DUF2188 domain-containing protein: VH/VL binder mutation notes

Target sequence: MSESTVRCWLVKREFGDRNIVTIVYATPDGTQYQRRERSSTALQTGSPVTAAADIPESDLEAVSDDEIRERYATEATRTANQYDPDEPI
Starting VH and VL: VH: EVKLEESGGGLVQPGGSMKLSCAASGFTFKNYVMNWVRQSPEKGLEWVAEISTGMKGPAIYYAESVKERFTILRDDSKSSVYLQMNSLRAEDTGIYYCSRMKVIVKHGNALGLDVWGAGTTVTVSS VL: DIQMTQSPTSLSASVGETVTITCRTSENINLELTWYQQKQGKSPQVLVYNAKYLLDGVPSRFSGSGSGTQYSLKINSLQPEDFGTYYCQHYHKSRWTFGGGTKLEIK

This is the structural model for those sequences.
């Protein structure tokens, strides 16, 4: 049985310590997310961060905090409003 | 109770400067996109500026009519958003509201301004 | 930028009447329209989102409709608390556009 994917939108890109960039994609309703950590170098030389990603349901985690769900829903909606899914950001 | 309270309005001469403040309470301010909207009898409601959270990098947007004269700022440690207004003109006269962006996820996503303050009046007059 | 034109600019009506307010847009906005109510001396409040869906707590005498470039807000059986100014609004790429407003006054 093939696993279904969900279109998720960029809701966070934050530069942290040691040149690590935290990237979060979330479902449009803000209830589920996938967190990725990449080096700044890998982002410069590899695949760009796109506005959307199609993520297998099994790779998504639940958002437990109500205000974080609202924040993610807001940012996903804003990203989808501004960009085509494959557009680099 | 979710509240926004504007302050700093008053009378100013054309070409002058003024800084508005908006204090938020009752919600985790850093998680919300904030806006300034002004109102005059002539134009009704007119969006002025928007400041995003810092999640995807700083994102600040201005109405064309105020661009390069106004600066929106936020201070998450004080749960506050500000509007620095320079080179003021008569057409900037109005009631200035700060407001919080809200997403409604039912029946497709929609963005609106769900919480507004009572407003602070700015009068630009000789 | 998208231009939003409301009509009428003002309207007088009696309690119990039915009124319709319109908002025309310069281009197709695909139902992405919000209606606000502003009572005298108060800040605006959301009534309708995505053209036709009422925010929780909004009385069912309000209804939104339309598509493409033409949208309407209908208020059946006007009540005293319905008088005020109504605005349509669209959001696109971090720009908020409001219509010019419709002032609804008691006759």
């Amino acid at each position: 049985m093939s696993e279904s994917t969900v279109r998720c939108w960029l809701v966070k890109r934050e530069f942290g310590d040691r040149n690590i960039v935290t990237i979060v994609y979330a479902t449009p309703d803000g209830t589920q997310y996938q967190r990725r950590e990449r080096s700044s170098t890998a982002l410069q030389t590899g695949s760009p961060v796109t506005a959307a990603a199609d993520i297998p349901e099994s790779d998504l985690e639940a958002v437990s905090d109500d205000e974080i769900r609202e924040r993610y829903a807001t940012e996903a909606t804003r990203t989808a409003n501004q960009y085509d899914p494959d557009e680099p950001i | 109770e979710v509240k926004l309270e504007e302050s700093g309005g008053g009378l100013v001469q054309p070409g002058g400067s003024m800084k508005l403040s908006c204090a938020a309470s009752g919600f985790t301010f850093k998680n919300y996109v904030m806006n300034w909207v002004r109102q005059s009898p002539e134009k009704g409601l007119e969006w002025v500026a928007e400041i995003s959270t810092g999640m995807k990098g700083p994102a600040i947007y201005y109405a064309e009519s105020v661009k390069e004269r106004f600066t929106i700022l936020r201070d998450d440690s004080k749960s506050s958003v500000y509007l620095q207004m320079n080179s003021l003109r008569a057409e900037d006269t109005g009631i200035y509201y700060c407001s919080r962006m809200k997403v409604i996820v039912k029946h497709g996503n929609a963005l609106g301004l769900d919480v507004w303050g009572a407003g602070t009046t700015v009068t630009v007059s000789s | 930028d998208i231009q939003m034109t409301q009509s009428p600019t003002s309207l007088s009506a009696s309690v119990g009447e039915t009124v319709t307010i319109t908002c025309r847009t310069s281009e197709n906005i695909n139902l992405e329209l919000t209606w606000y109510q502003q009572k005298q001396g108060k800040s605006p409040q959301v009534l309708v989102y995505n053209a036709k869906y009422l925010l929780d707590g909004v009385p069912s005498r309000f209804s939104g409709s339309g598509s493409g470039t033409q949208y309407s807000l209908k208020i059946n059986s006007l009540q005293p608390e319905d008088f005020g100014t109504y605005y349509c609004q669209h959001y696109h790429k971090s720009r908020w556009t409001f219509g010019g407003g419709t002032k609804l006054e008691i006759k």

The target was a DUF2188 domain-containing protein, and the binder was an antibody Fv. Residues are numbered sequentially along each chain, not by an antibody scheme. Every structure and every binding outcome here is a computed prediction based on modelled interfaces; nothing was measured.

The modelled site was mostly helical, running from the target's E67 to Q82, with a strand (L10 to R13) and a loop (P28, D29) beside it. It mixed acidic residues (E67, E70, E75), basic ones (K12, R71, R78) and small or apolar ones (L10, V11, A73, T74, T77). In the starting design, CDR-H1 and CDR-H2 of VH covered the charged helix face and the strand, CDR-H3 reached A73, T77 and the loop, and CDR-L3 of VL touched N81 and Q82. Each mutant below was built on the reference, meaning the best design so far.

1. The first mutant combined G57L, V103Y and N109Y in VH with H92N in VL. Predicted bottom line on the set: much poorer binding, so the reference stayed. In the reference, VH V103 packed against the target's A73 and T74, while VH N109 hydrogen-bonded to T77 and to the backbone of P28. VH G57 and VL H92 made only marginal contact. The model settled on no reliable placement for the mutant, so its new contacts could not be read. Loss of the N109 hydrogen bonds may have contributed, but four mutations came together and none can be singled out.

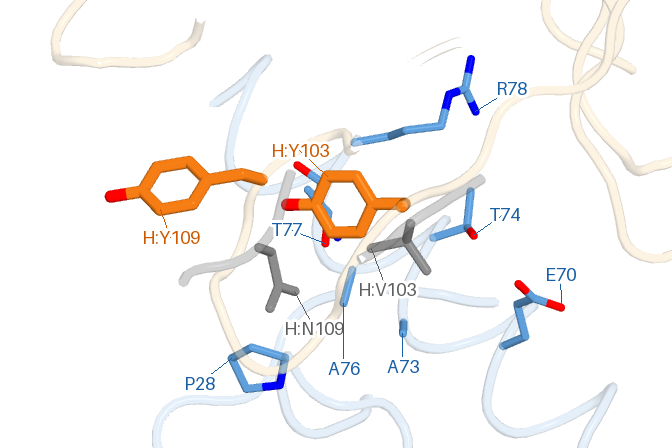
VH V103Y and N109Y laid onto the earlier pose, with old side chains in gray, new ones in orange and target residues, including P28, A73, T74 and T77, in blue. Throughout, dashed lines are the polar contacts of just the one model drawn; the text counts only contacts that most of the models share.

2. The next mutant carried L111H in CDR-H3 of VH. Affinity annotation (L111H): a large predicted decline from the reference, which was kept. L111 had rested against the target's T77. No trustworthy pose emerged for the histidine, so its contacts are unknown. A likely reason is that a polar ring was a poor substitute for an apolar side chain here.

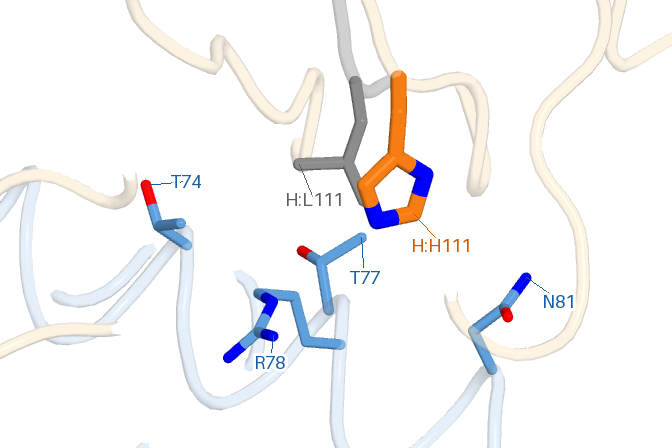
VH L111H laid onto the earlier pose, near the target's T74, T77, R78 and N81.

3. This mutant joined four VH mutations: T53Y, V105M, N109Q and L111A. If you made them together in this binder, predicted binding to the target went down sharply; the reference stood. T53 had hydrogen-bonded to the target's E75, V105 had packed on D29, N109 had held P28 and T77, and L111 had lain against T77. The mutant's pose was too uncertain to show what replaced these contacts. Shortening L111 to alanine probably cost apolar surface, but the group cannot be divided into separate effects.

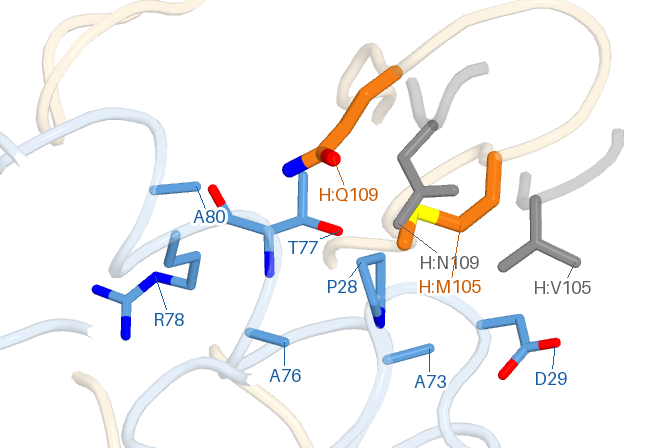
VH N109Q and V105M laid onto the earlier pose, near the target's P28, D29, A73 and T77.

4. In CDR-H1 of VH, N31E was tried alone. The model said N31E greatly weakened the predicted interface with the target, and the reference was unchanged. N31 had packed on and hydrogen-bonded to the target's R71. A glutamate might seem a natural partner for that arginine, but the target's E67 and E70 are close by. Repulsion between like charges is a plausible reason for the drop, though the pose was too uncertain to confirm it.

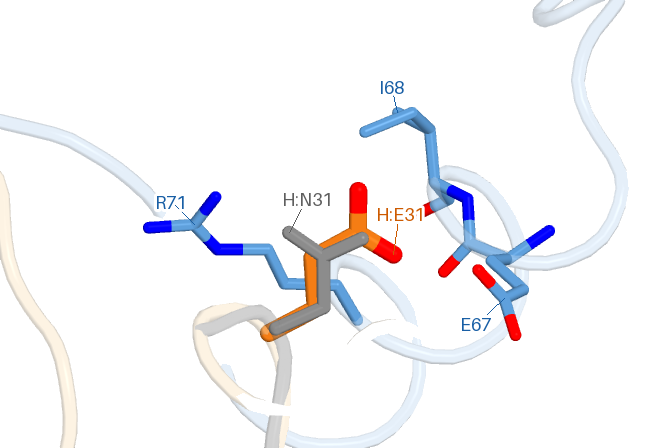
VH N31E laid onto the earlier pose, near the target's E67, I68 and R71.

5. N109K in VH put a long, positively charged side chain into CDR-H3. As long as N109K was included, the binder was predicted to underperform the reference by a wide margin, so it was dropped. The lysine still packed on the target's P28, but both hydrogen bonds made by N109 and its packing on T77 were gone. The loss of those polar contacts is the likeliest reason.

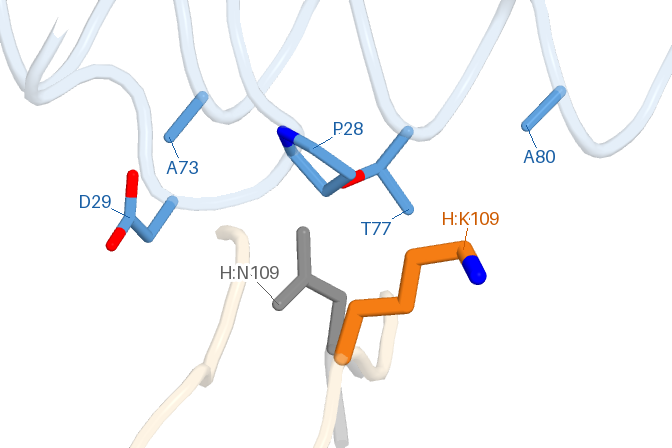
VH N109K beside the target's P28, D29, A73 and T77.

6. M55L in VH exchanged one apolar side chain for another in CDR-H2. Predicted bottom line on M55L: improved binding, and the mutant became the new reference. L55 still packed on the target's K12 and R71, and its backbone kept its hydrogen bond to the backbone of R13. Contact with Y72 was lost. The listed contacts do not explain the gain.

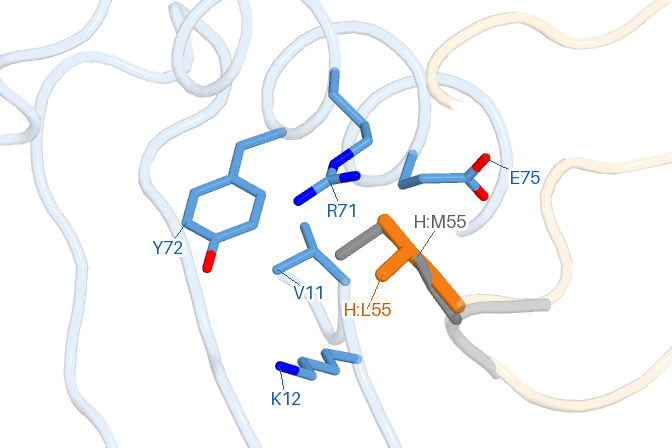
VH M55L beside the target's V11, K12, R71, Y72 and E75.

7. Y32H in VH changed an aromatic residue of CDR-H1. Affinity annotation (Y32H): a predicted improvement over the reference, and the mutation was carried forward. Y32 had packed on and hydrogen-bonded to the target's E70, whereas H32 hardly met it. Meanwhile the neighbouring VH N31 gained a hydrogen bond to E67. That new bond may have outweighed the lost contact.

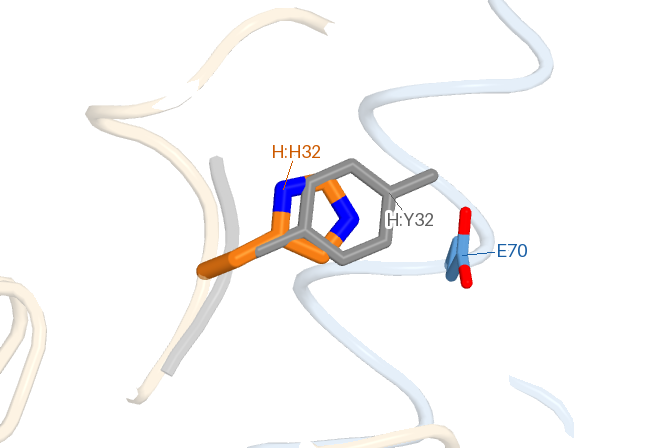
VH Y32H beside the target's E70.

8. V105R in VH placed a long, charged side chain in CDR-H3. If you made V105R in this binder, predicted binding to the target went down by a large amount; the reference remained. V105 had packed on the target's D29. R105 hydrogen-bonded to the backbone of D29 and packed on A73, but no salt bridge to D29 appeared. Charge placed against small, apolar A73 may have been unfavorable, although the contacts alone do not account for so large a fall.

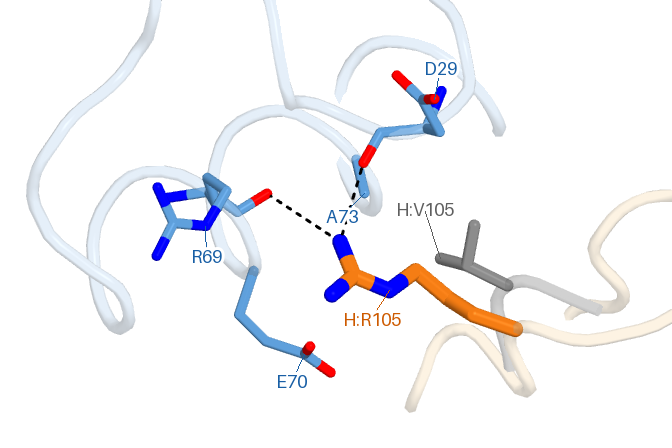
VH V105R beside the target's D29, R69, E70 and A73.

9. Four VH mutations were made together: K56L and M101L, with V105T and G112L. The model said the set strengthened the predicted interface with the target, and all four entered the reference. K56 had formed a salt bridge with the target's E75 and a hydrogen bond to T79, but it also sat near the like-charged R78. L56 gave up the polar contacts and kept its packing on L10, V11 and K12. L101 touched T74 only lightly, T105 still packed on D29, and position 112 had no steady contact before or after. Elsewhere, VH L55 gained packing on E75 and N109 gained packing on P28. An apolar residue at 56 plausibly suited L10 and V11, but the gain belongs to the group.

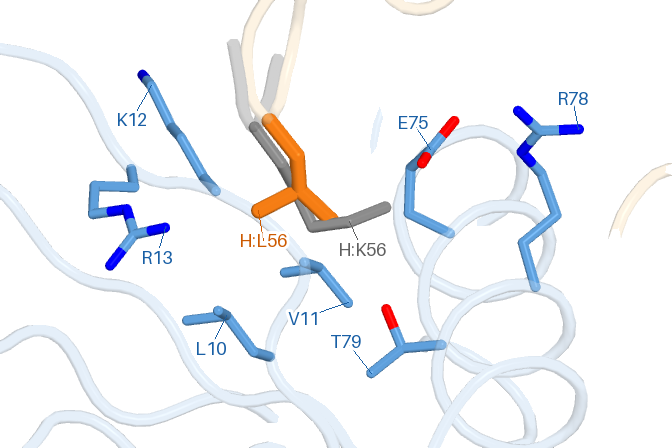
VH K56L beside the target's L10, V11, K12, E75, R78 and T79.

10. L56V in VH trimmed that new CDR-H2 side chain. As long as L56V was included, the binder was predicted to track the reference closely; it was not adopted. V56 kept its packing on the target's L10 and V11 but lost K12. VH N31 also lost its bond to E67, and L55 its packing on R71 and E75. Valine's apolar character probably preserved the essential fit, though the contacts lost elsewhere would have suggested a decline.

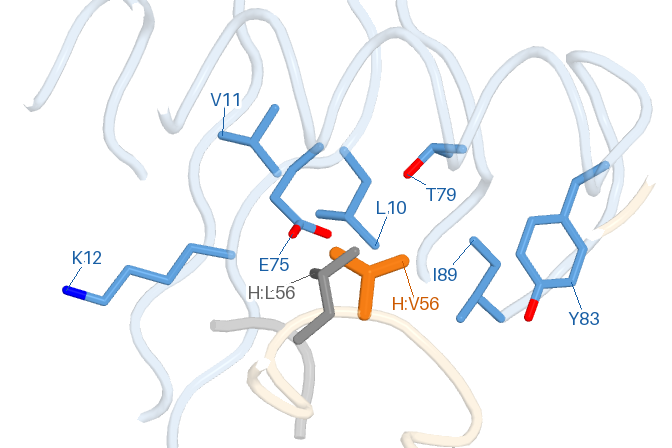
VH L56V beside the target's L10, V11, K12 and E75.

11. L101F in VH introduced an aromatic ring into CDR-H3. Predicted bottom line on L101F: much poorer binding, and the reference stayed. F101 packed on the target's T74 and R78, more than L101 had managed. Around it, however, VH K102 lost packing on E70, V103 lost A73 and N109 lost P28, while T53 gained a hydrogen bond to E75 and V103 gained T77. The bulkier ring may have disturbed its neighbours, so its own added contact did not pay.

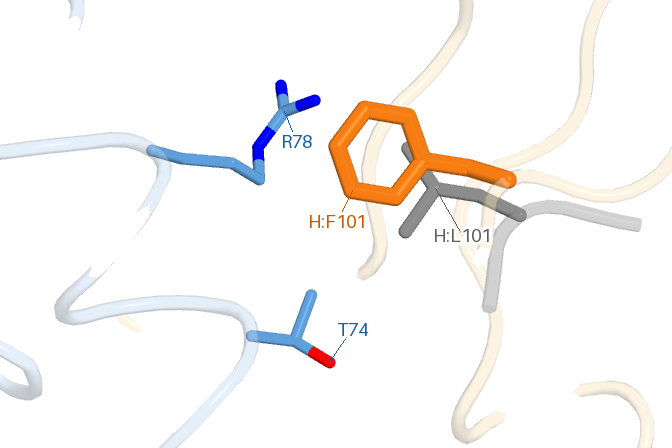
VH L101F beside the target's T74 and R78.

12. L55M in VH restored the starting residue at this CDR-H2 position. Affinity annotation (L55M): no clear predicted departure from the reference, which kept L55. M55 packed on the target's K12, R71 and E75, added Y72, and retained the backbone bond to R13. The two side chains are both apolar and similar in size, which fits the near tie.

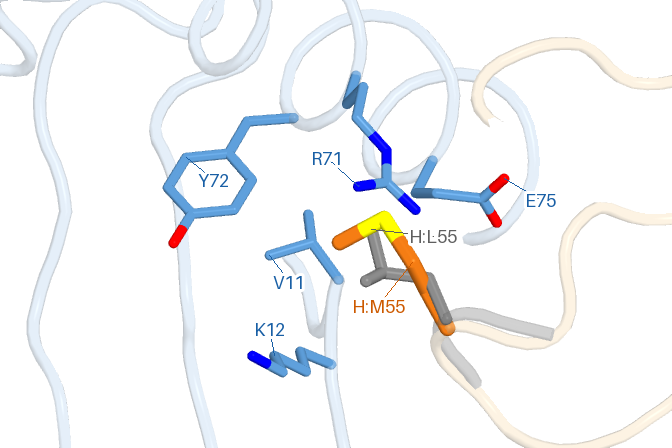
VH L55M beside the target's V11, K12, R71, Y72 and E75.

13. N109L in VH tested an apolar residue at this CDR-H3 position. If you made N109L in this binder, predicted binding to the target went down steeply, so N109 was retained. L109 packed on the target's P28 but lost T77 and both hydrogen bonds. As with N109K, contact with P28 remained while the polar contacts vanished, and their loss is the probable cause.

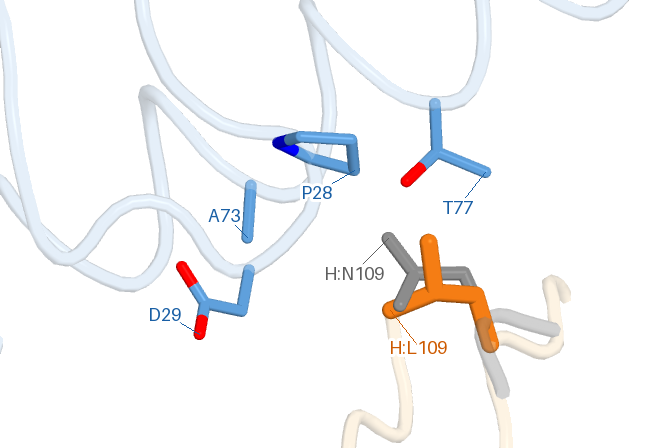
VH N109L beside the target's P28, D29, A73 and T77.

14. This mutant combined L55M, L101M and T105V in VH with L31N in VL. The model said the set left the predicted interface with the target essentially intact; the reference was kept. M55 added the target's Y72, M101 packed on R78, and V105 held D29 as T105 had. VL position 31 had no steady contact either way, and VH N109 lost its packing on P28. The VH changes all restored starting residues, which suggests that little hung on the exact apolar choice at 55 or 101, or on valine versus threonine at 105.

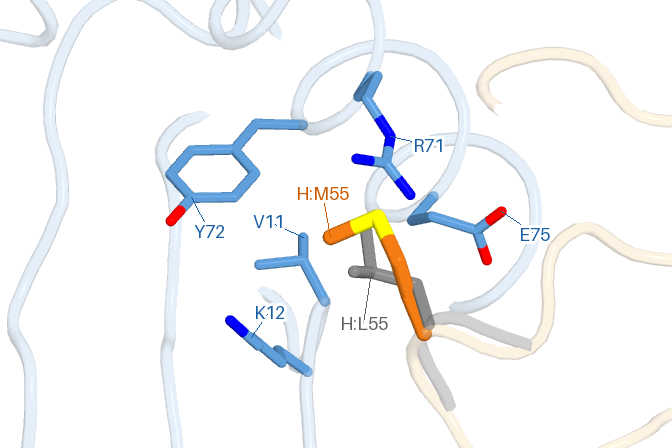
VH L55M, from the combined mutant, beside the target's V11, K12, R71, Y72 and E75.

15. H92Y in VL altered CDR-L3. As long as H92Y was included, the binder was predicted to track the reference closely, and H92 stayed. Both side chains only grazed the target's N81. With so little contact to change, a neutral result is unsurprising.

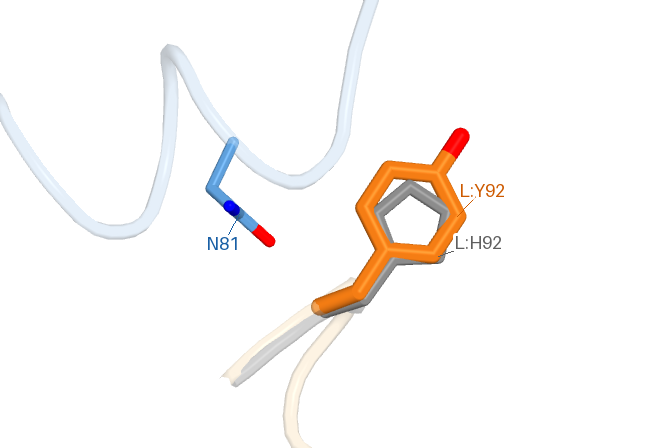
VL H92Y beside the target's N81.

16. L56W in VH put a large aromatic side chain into CDR-H2. Predicted bottom line on L56W: poorer binding, and L56 was kept. W56 still packed on the target's L10 but left V11 and K12 for Y83 and I89. The backbone bond between VH L55 and R13 was also lost. Tryptophan was probably too large to fit without disturbing the contacts around it.

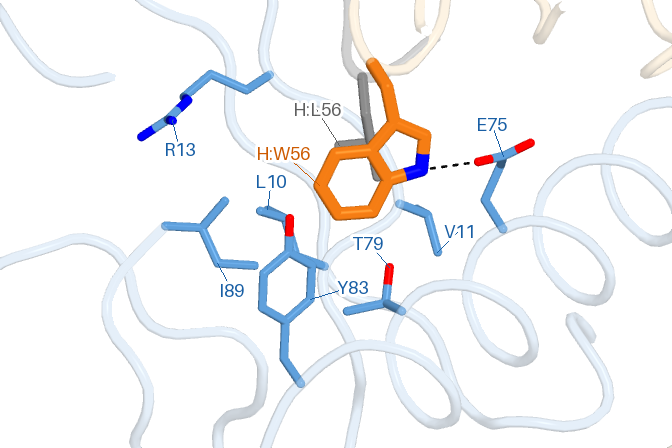
VH L56W beside the target's L10, V11, Y83 and I89.

17. Here T105W and N109D in VH were joined by E32D and S94T in VL. Affinity annotation (the four together): a large predicted decline from the reference, which was unchanged. T105 had packed on the target's D29, N109 had held P28 and T77, VL E32 had grazed N81, and VL S94 had hydrogen-bonded to Q82. No dependable pose was found. N109D may have brought negative charge too near D29, but no single mutation can be blamed.

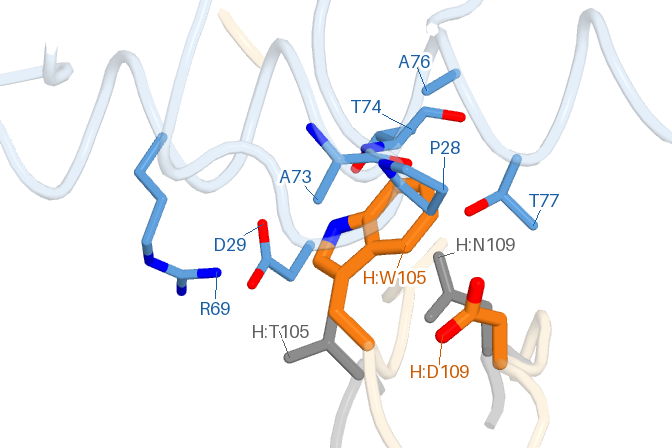
VH T105W and N109D laid onto the earlier pose, near the target's P28, D29, A73 and T77.

18. L55W in VH tried a large aromatic side chain in CDR-H2. If you made L55W in this binder, predicted binding to the target stayed put, and L55 was retained. W55 packed on the target's K12, R71 and Y72, giving up E75, while VH T53 gained a hydrogen bond to E75. The backbone bond to R13 survived. Contacts gained and lost roughly balanced, consistent with the result.

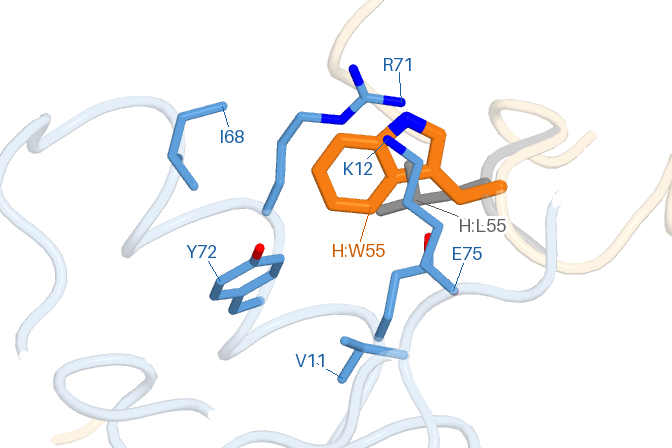
VH L55W beside the target's K12, R71, Y72 and E75.

The best design overall was the reference left by mutant 9. It differed from the start by Y32H, M55L, K56L, M101L, V105T and G112L, all in VH, and was predicted to bind far better than the start.

Final VH and VL: VH: EVKLEESGGGLVQPGGSMKLSCAASGFTFKNHVMNWVRQSPEKGLEWVAEISTGLLGPAIYYAESVKERFTILRDDSKSSVYLQMNSLRAEDTGIYYCSRLKVITKHGNALLLDVWGAGTTVTVSS VL: DIQMTQSPTSLSASVGETVTITCRTSENINLELTWYQQKQGKSPQVLVYNAKYLLDGVPSRFSGSGSGTQYSLKINSLQPEDFGTYYCQHYHKSRWTFGGGTKLEIK

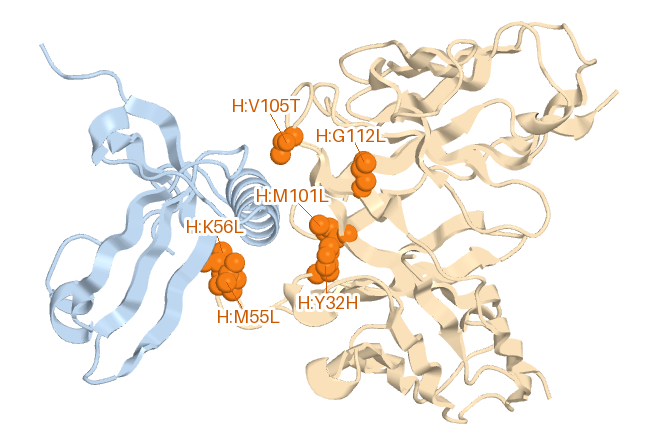
The whole final complex, with the target in pale blue, the binder in pale orange and the changed side chains as orange spheres.

What this target wants from a binder

The predictions favored a small polar anchor at VH 109. Asparagine there reached the target's P28 and T77, and lysine or leucine alone cost a great deal. Tyrosine, glutamine and aspartate appeared only in groups that also failed. VH 111 favored leucine against T77; histidine failed alone, and alanine failed within a group.

Against the strand, VH 56 favored a medium-sized apolar side chain: leucine and valine were about equal, while tryptophan was worse. VH 55 was more forgiving, since leucine, methionine and tryptophan all kept the backbone bond to R13 and scored alike in the later reference. Leucine's earlier gain over methionine therefore deserves caution.

On the acidic side of the helix, VH 31 favored neutral asparagine over glutamate, and VH 32 favored histidine over tyrosine. VH K102 paired with the target's E70, and VH E50 with R78; neither was varied, so keeping them is sensible but untested. In CDR-H3, VH 101 tolerated leucine or methionine but not phenylalanine, and VH 105 accepted valine or threonine but not arginine. VL Y91, K93 and S94 supplied contacts to N81 and Q82, while VL 92 mattered little.

In short, the predictions favored matching charges, modest apolar side chains on the strand and compact CDR-H3 residues. They warned against added negative charge near E67 and E70, and they gave no support to the idea that a larger side chain with more contacts earns stronger predicted binding.